# Shaping a minibinder for a multidrug-efflux transcriptional activator

The target is the transcriptional activator of a multidrug-efflux transporter from Paucilactobacillus wasatchensis.

Target sequence: MSDIEKFEAFKKQSIQSNEKKFGTEIKQLYDQDIVKQANQRWQEMTQEEYRKMQSLEQELFMSLKGLLNEPTVPSAKAEQVFHLHQAWLTNAWGTYNPQAHLGLVEMYVNDDRFTKYYDDRVSPGATLLLNKVIHYYIK

Starting binder: MNDFFSIADVAFYRKYKILFFISFEKLIEKGISPEEALKYLRILLFPKISEEYSEKEREEIREKVFKIIRQ

Folding the sequences together gives this model.
């Protein structure tokens, strides 16, 4: 199986697994055309775009972990965290909207599942700190 | 240890960010202000905020939002 075929299979598996576990919730929360567009975004993602998304996310996690050691906002490290998250979102969204960015981090701190996603991958308090950073740099 | 974040979970959290964004942009495209779009999406999509509204209130907003999106 070629690398292209393996990546396409991985994307299909990701969509299928997501629908199996979360499909009922997603259908209750989102219009079906929105769900279709999001799935198309996943399917159209190139392997290079996916690798960039992973790299930006890992850099964000590392930078945010570093900021937690001395959580000063504003600071050079806080600004780096902001730019990394902005870059991750621009890659994932295909464009960037600062008001959507603010809304998104508000969702992170108002849905315990998203709070846990960041806190478990970085450290306790990471999600709250990320929210503080984004709100500072988007004025 | 860390079964909490399966492949389905990671896909959910990454795609959920895309789902949120597409919902937001679709409302803007249909003429809803950014502030009003976020107001609706908070009530519908943020569990800690949604809990402060009745099921009837959420249903009314959902019907309005879906109607706008489907225009």
């Amino acid at each position: 199986m070629s690398d292209i075929e393996k990546f396409e299979a991985f994307k299909k598996q990701s969509i299928q697994s997501n629908e199996k576990k979360f499909g009922t919730e997603i259908k209750q929360l989102y219009d079906q055309d929105i769900v279709k567009q999001a799935n198309q975004r996943w399917q159209e993602m190139t392997q290079e775009e996916y690798r960039k998304m992973q790299s930006l996310e890992q850099e964000l996690f590392m930078s945010l972990k570093g900021l937690l050691n001395e959580p000063t906002v504003p600071s050079a490290k806080a600004e780096q965290v902001f730019h990394l998250h902005q870059a991750w979102l621009t890659n994932a969204w295909g464009t960037y909207n600062p008001q959507a960015h603010l809304g998104l981090v508000e969702m992170y701190v108002n849905d315990d599942r998203f709070t846990k996603y960041y806190d478990d991958r970085v450290s306790p308090g990471a999600t709250l700190l990320l929210n503080k950073v984004i709100h500072y740099y988007i004025k | 240890m860390n079964d909490f974040f399966s492949i389905a979970d990671v896909a959910f959290y990454r795609k959920y960010k895309i789902l949120f964004f597409i919902s937001f942009e679709k409302l803007i495209e249909k003429g809803i202000s950014p502030e009003e779009a976020l107001k609706y999406l908070r009530i519908l999509l943020f569990p800690k905020i949604s809990e402060e509204y009745s099921e009837k209130e959420r249903e009314e907003i959902r019907e309005k939002v879906f109607k706008i999106i489907r225009q």

All structures here are computed models, and the binding outcomes are predicted from them rather than measured.

## 1. What does leucine do in place of the binder's Phe46?

The design is predicted to bind more weakly than the start, which remains the running best. Leucine touches the same target residues from this loop, Glu106, Met107 and Asn110, but the binder's nearby Lys48 loses its backbone hydrogen bond to Asn110. The broad ring may fill this surface better.

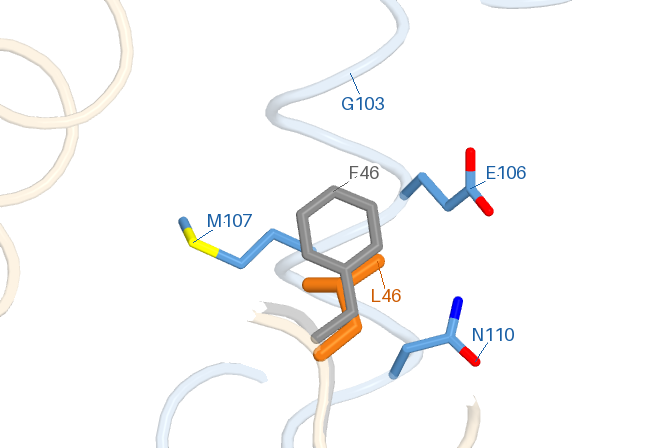
Leucine in place of Phe46 near Glu106, Met107 and Asn110, with the old side chain gray, the new one orange and target residues blue. The close-ups each come from a single predicted structure, whose polar contacts are dashed; the text follows the consensus of the predictions, so the two can differ.

## 2. How does phenylalanine fare in place of the binder's Ile49?

Predicted affinity decreases sharply. Both side chains rest against the target's Asn110 from helix 3, but the binder's Lys48 trades its backbone bond with Asn110 for a hydrogen bond to the Val109 backbone. The larger ring may push this segment out of position.

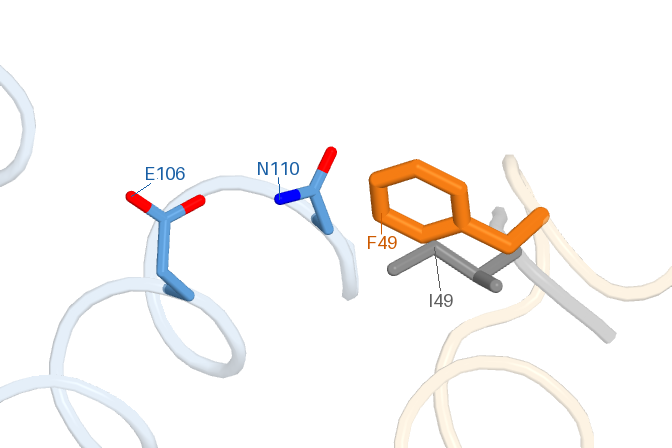
Phenylalanine in place of Ile49, with the target's Glu106 and Asn110.

## 3. What follows from isoleucine in place of the binder's Pro47?

The calculation strongly disfavors it. Isoleucine keeps proline's contact with the target's Asp111 and adds a backbone hydrogen bond to Asn110, while the binder's distant Phe5 and Phe12 lose some packing. Proline's rigidity at the start of helix 3 may be worth more than the added bond.

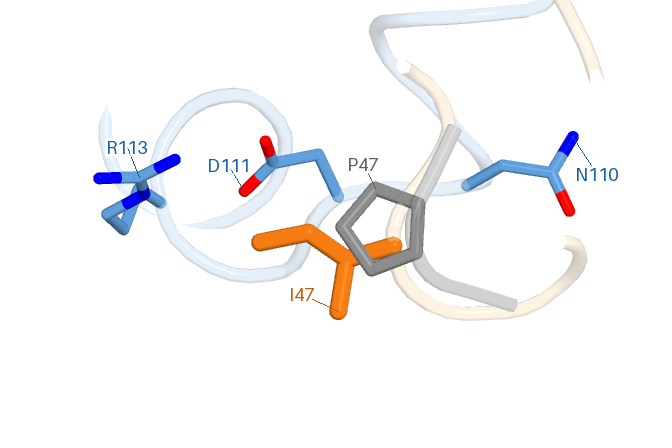
Isoleucine in place of Pro47, with the target's Asn110, Asp111 and Arg113.

## 4. What about alanine in place of the binder's Phe21, with asparagine in place of Phe46?

This design is inferior to the running best by the score. In helix 1, alanine still touches the target's Trp93 but no longer reaches Thr95 or Ala100. Asparagine hydrogen-bonds to Asn110 and gives up Glu106. Lost aromatic surface is a plausible cause, though neither swap can be blamed alone.

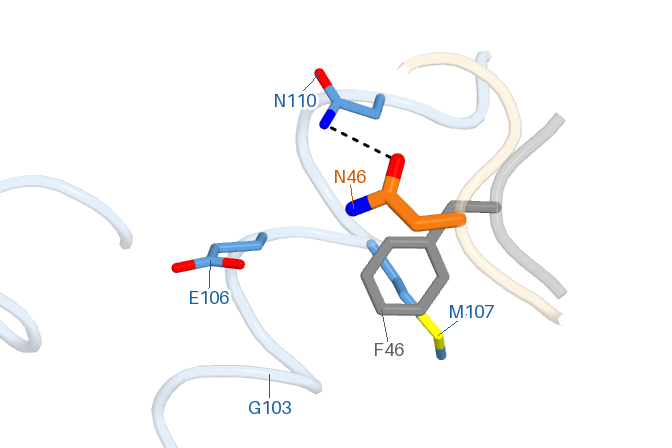
Asparagine in place of Phe46, with the target's Glu106, Met107 and Asn110.

## 5. How do serine in place of the binder's Phe20 and isoleucine in place of Ser23 fare?

Predicted affinity falls steeply, and the model finds no reliable placement for the binder. In helix 1, Phe20 had covered the target's Ala100, Gly103 and Leu104, while Ser23 only grazed Tyr30 and Ile34. Serine may leave a hydrophobic gap, or isoleucine may crowd its neighbors.

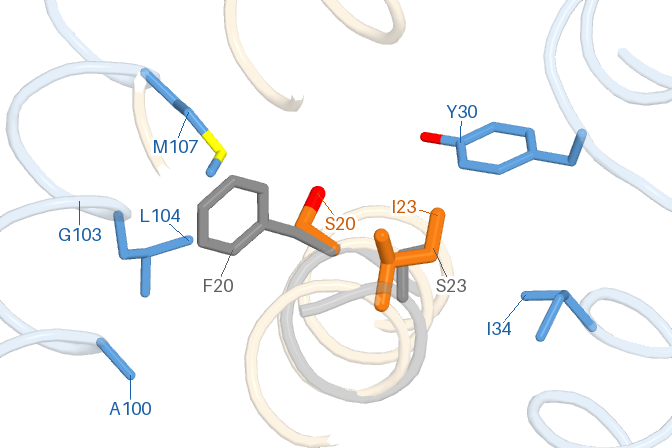
Serine in place of Phe20 and isoleucine in place of Ser23, with the target's Tyr30, Ile34, Ala100, Gly103 and Leu104.

## 6. What does leucine do in place of the binder's Phe66?

Predicted affinity is about the same, so the start stays the running best. This helix 4 position keeps its contact with the target's Asp31 and lets go of Leu29 and Tyr30, suggesting that the ring's extra reach contributes little.

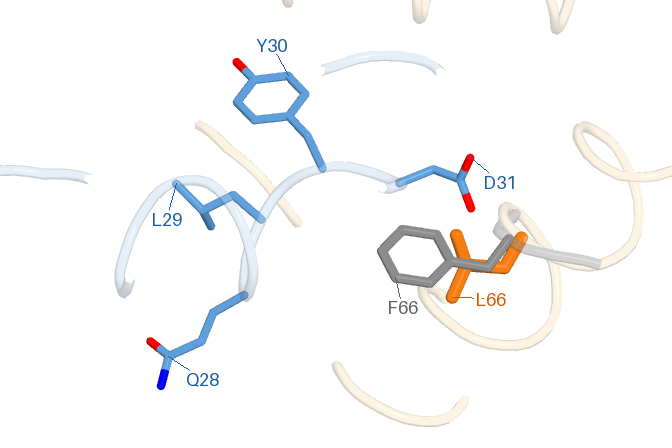
Leucine in place of Phe66, with the target's Leu29, Tyr30 and Asp31.

## 7. What comes of tryptophan in place of the binder's Leu45, with tyrosine in place of Arg70?

The design is predicted to bind far more weakly, and its position on the target becomes uncertain. Leu45, in helix 2, had nestled against the target's Leu29 and Tyr30, and Arg70, in helix 4, had formed a salt bridge with Asp31. Tryptophan may be too bulky, but the swaps' effects cannot be separated.

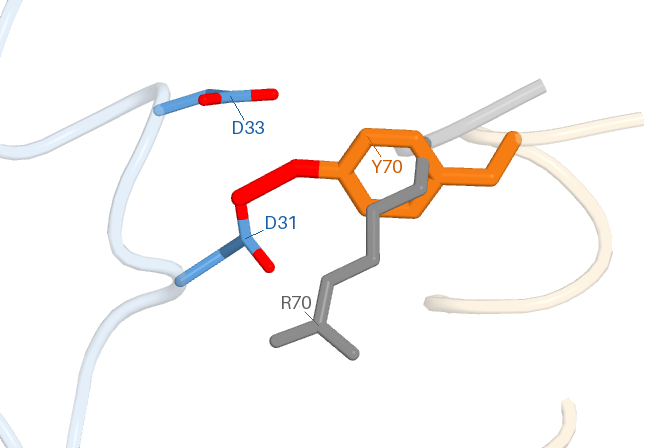
Tyrosine in place of Arg70, with the target's Asp31 and Asp33.

## 8. What about alanine in place of the binder's Tyr13, with valine in place of Ile69?

The pair is heavily disfavored by the calculation, which yields no trustworthy complex. Tyr13, in helix 1, had lain against the target's Arg113, Phe114 and Tyr117, and Ile69, in helix 4, against Asp31 and Ile34. Both swaps remove packing surface. Losing the ring is the bigger chemical change, though it is not tested alone.

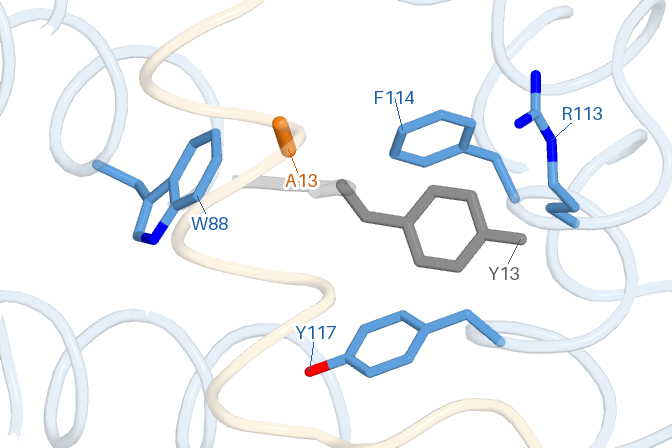
Alanine in place of Tyr13, with the target's Arg113, Phe114 and Tyr117.

## 9. What happens with alanine in place of the binder's Lys17?

Predicted affinity increases, and this design becomes the running best. Lysine had reached from helix 1 in among the target's Trp88, Leu104, Tyr108 and Phe114, hydrogen-bonding to Tyr108 and Tyr118. Alanine retains only the packing on Trp88 and Leu104 and the backbone bond to Trp93. Burying a charge in this largely aromatic pocket probably costs more than lysine's hydrogen bonds repay.

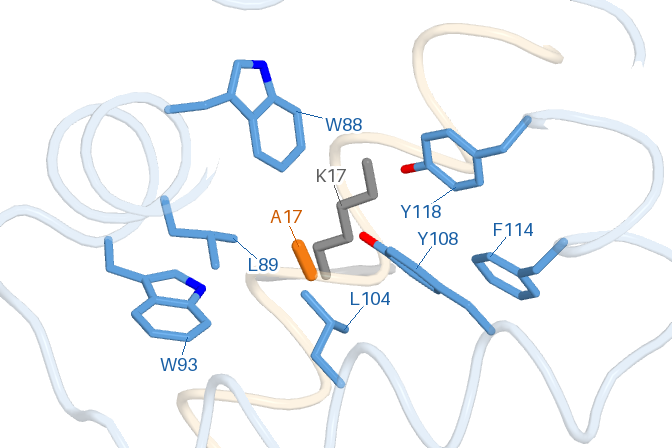
Alanine in place of Lys17, with the target's Trp88, Trp93, Leu104, Tyr108, Phe114 and Tyr118.

## 10. How does asparagine fare in place of the binder's Glu25?

The score hardly moves, and the swap is not kept. In the running best, this helix 1 glutamate hydrogen-bonds to the target's Asn97, whereas the shorter asparagine makes no lasting contact. The bond seems to add little, perhaps because water can replace it.

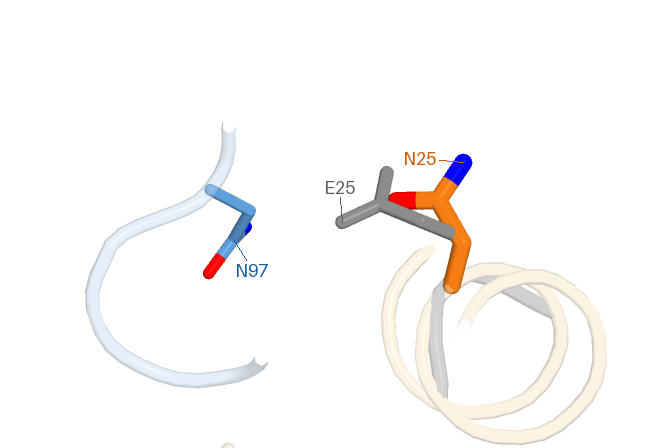
Asparagine in place of Glu25, with the target's Asn97.

## 11. What does tyrosine do in place of the binder's Lys15?

The design is predicted to bind more tightly and takes over as the running best, carrying Ala17 with it. Lysine had hydrogen-bonded from helix 1 to the target's Asn18 and Asn39 and touched Trp42. Tyrosine gives up Asn18, keeps the Asn39 bond and packs against Ala38, Asn39 and Trp42. A ring with a polar tip appears to suit this mixed surface.

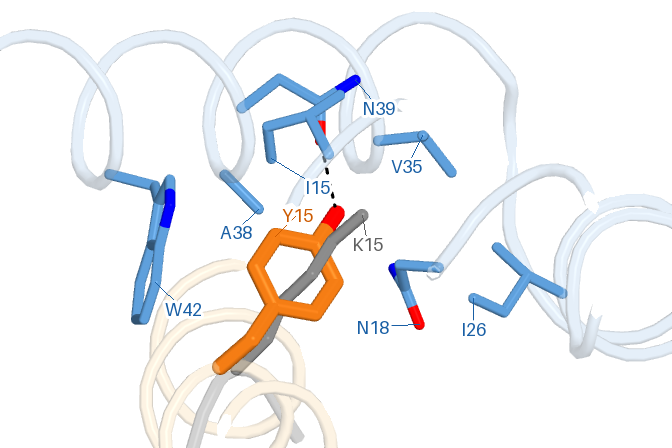
Tyrosine in place of Lys15, with the target's Asn18, Ala38, Asn39 and Trp42.

## 12. What follows from methionine in place of the binder's Phe24?

It is inferior to the running best by the score. The helix 1 ring had spanned the target's Gln99 and Ala100, but methionine reaches only Ala100. Other contacts shift, and the binder's Ala17 loses its backbone bond to Trp93. The rigid ring may help seat the helix.

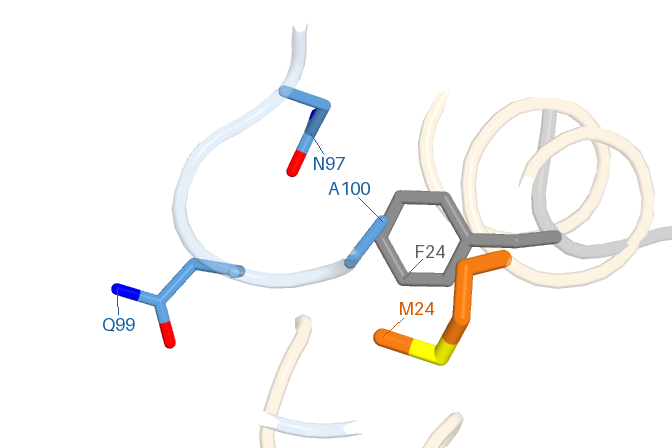
Methionine in place of Phe24, with the target's Asn97, Gln99 and Ala100.

## 13. How does histidine fare in place of the binder's Arg70?

Predicted affinity is essentially unchanged, and the running best keeps arginine. Histidine still lies against the target's Asp31, with a hydrogen bond replacing the salt bridge. A full positive charge therefore seems unnecessary here.

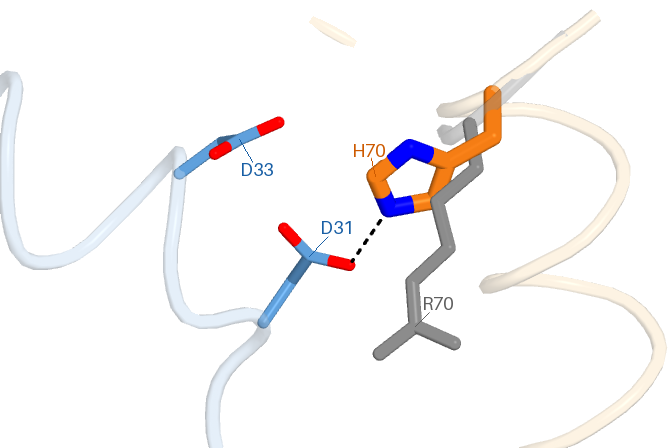
Histidine in place of Arg70, with the target's Asp31 and Asp33.

## 14. What about proline in place of the binder's Arg14, with leucine in place of Arg70?

Weaker binding is predicted. Proline preserves the packing on the target's Trp42, Met53 and Trp88 but loses arginine's hydrogen bond to Tyr50 and salt bridge with Glu57, and it may strain helix 1. Leucine scarcely reaches Asp31. Position 14 is the likelier cause, given the tolerance for histidine at 70, but leucine also removes a polar contact.

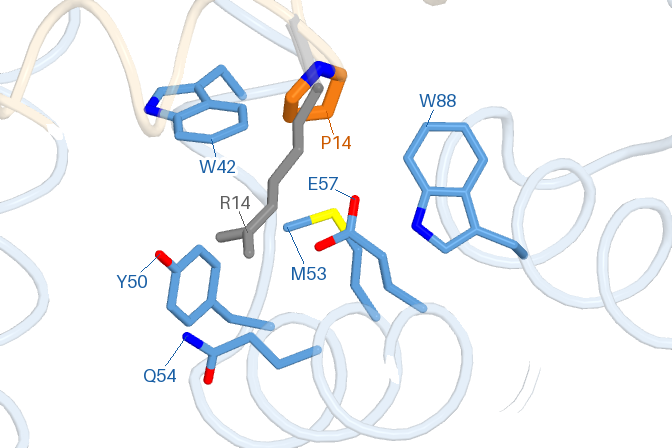
Proline in place of Arg14, with the target's Trp42, Tyr50, Met53, Glu57 and Trp88.

## 15. What happens with tyrosine in place of the binder's Lys48?

Predicted affinity drops by a large margin. From helix 3, lysine had made a salt bridge with the target's Asp112 and a backbone hydrogen bond with Asn110. Tyrosine merely brushes Asn110, and the binder's Arg42 also loses its salt bridge with Glu106. This acidic stretch seems to call for positive partners.

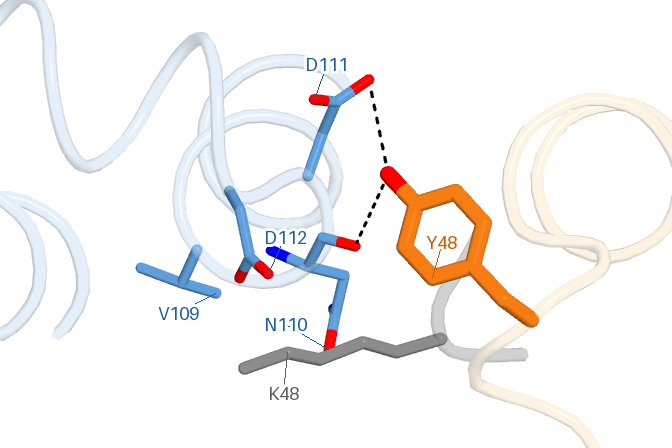
Tyrosine in place of Lys48, with the target's Asn110, Asp111 and Asp112.

## 16. What comes of phenylalanine in place of the binder's Ile7, with leucine in place of Phe46?

The calculation disfavors the pair. In helix 1, the new ring packs against the target's Phe10, which isoleucine only skims in the running best. Leucine again retains Glu106, Met107 and Asn110. The contacts do not explain the decline, though it agrees with the earlier result for Leu46 alone.

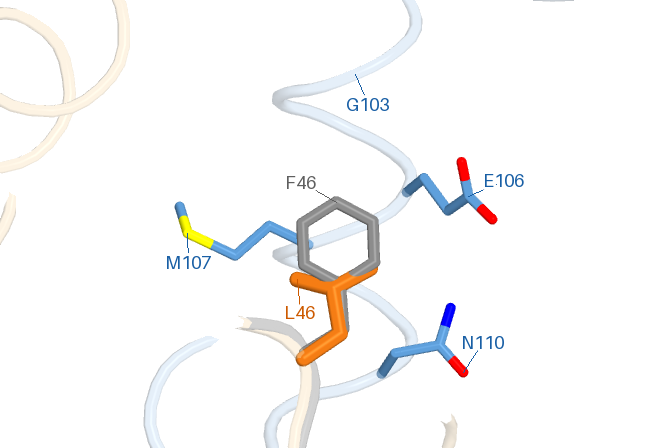
Leucine in place of Phe46, with the target's Glu106, Met107 and Asn110.

## 17. How do tyrosine in place of the binder's Phe5 and arginine in place of Tyr16 fare?

The design is superior by the score and becomes the running best, keeping Tyr15 and Ala17. In the previous running best, the loop residue Phe5 had no stable contact. Tyrosine packs against the target's Tyr117 and Asp120 and hydrogen-bonds to Asp120. In helix 1, Arg16 preserves the hydrogen bond to Tyr30 and contact with Phe114, but loses Met107 and sits near the like-charged Arg113. The contacts point toward Tyr5 as the benefit, yet neither swap is tested alone.

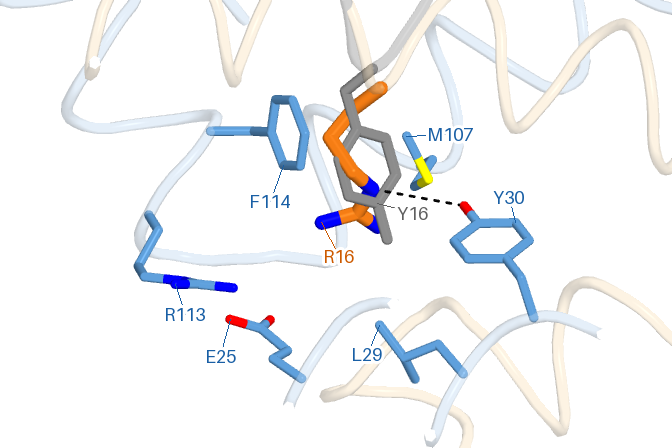
Arginine in place of Tyr16, with the target's Tyr30, Met107, Arg113 and Phe114.

## 18. What does methionine do in place of the binder's Ala11?

Predicted affinity stays about level, so the swap is not kept. Alanine, in helix 1, only grazes the target's Ser14 and Trp42, while methionine packs against both and reaches Ile15 and Asn18. The cost of immobilizing a flexible side chain may cancel the added contact.

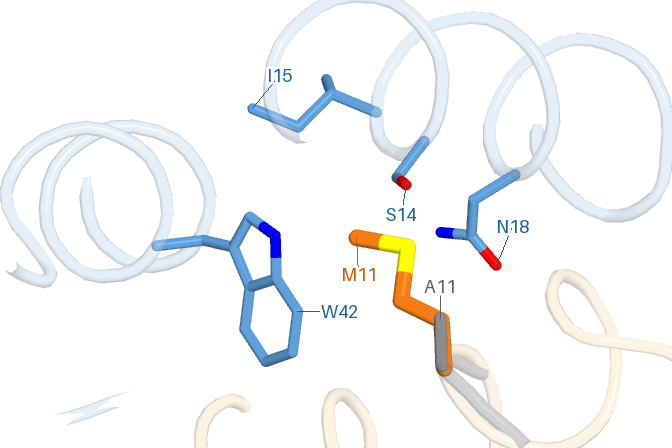
Methionine in place of Ala11, with the target's Ser14, Ile15, Asn18 and Trp42.

## The resulting binder

Design 17 is the overall best. It carries Tyr5, Tyr15, Arg16 and Ala17, has a confidently modeled interface, and is predicted to bind far more tightly than the start.

Final sequence: MNDFYSIADVAFYRYRAILFFISFEKLIEKGISPEEALKYLRILLFPKISEEYSEKEREEIREKVFKIIRQ

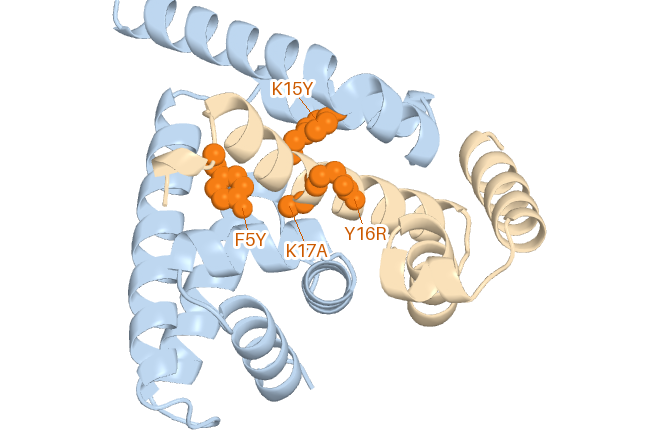
The final complex, with the target pale blue, the binder pale orange and side chains that differ from the start as orange spheres.

## What this target wants from a binder

Binder helix 1 carries most of the modeled interface. The predictions favor alanine over lysine at 17, facing the target's Trp88 and Leu104, and tyrosine at 15, beside Asn39. They support keeping Phe24 and, on the weaker evidence of paired swaps, the rings at 13, 20 and 21 and an Arg14 that reaches the target's Glu57. Tyr5 and Arg16 are favored as a pair.

A second patch meets the target's Glu106 to Asp112. Here the calculation prefers the binder's aromatic Phe46, rigid Pro47, positive Lys48 and aliphatic Ile49. Binder positions 11, 25, 66 and 70 each tolerate the single swap tried there.

The predictions argue against burying a charge in the aromatic pocket, trimming well-seated rings and putting bulky rings at 48 or 49. They also caution against judging a swap by added contacts alone, since it can gain one with no rise in predicted affinity.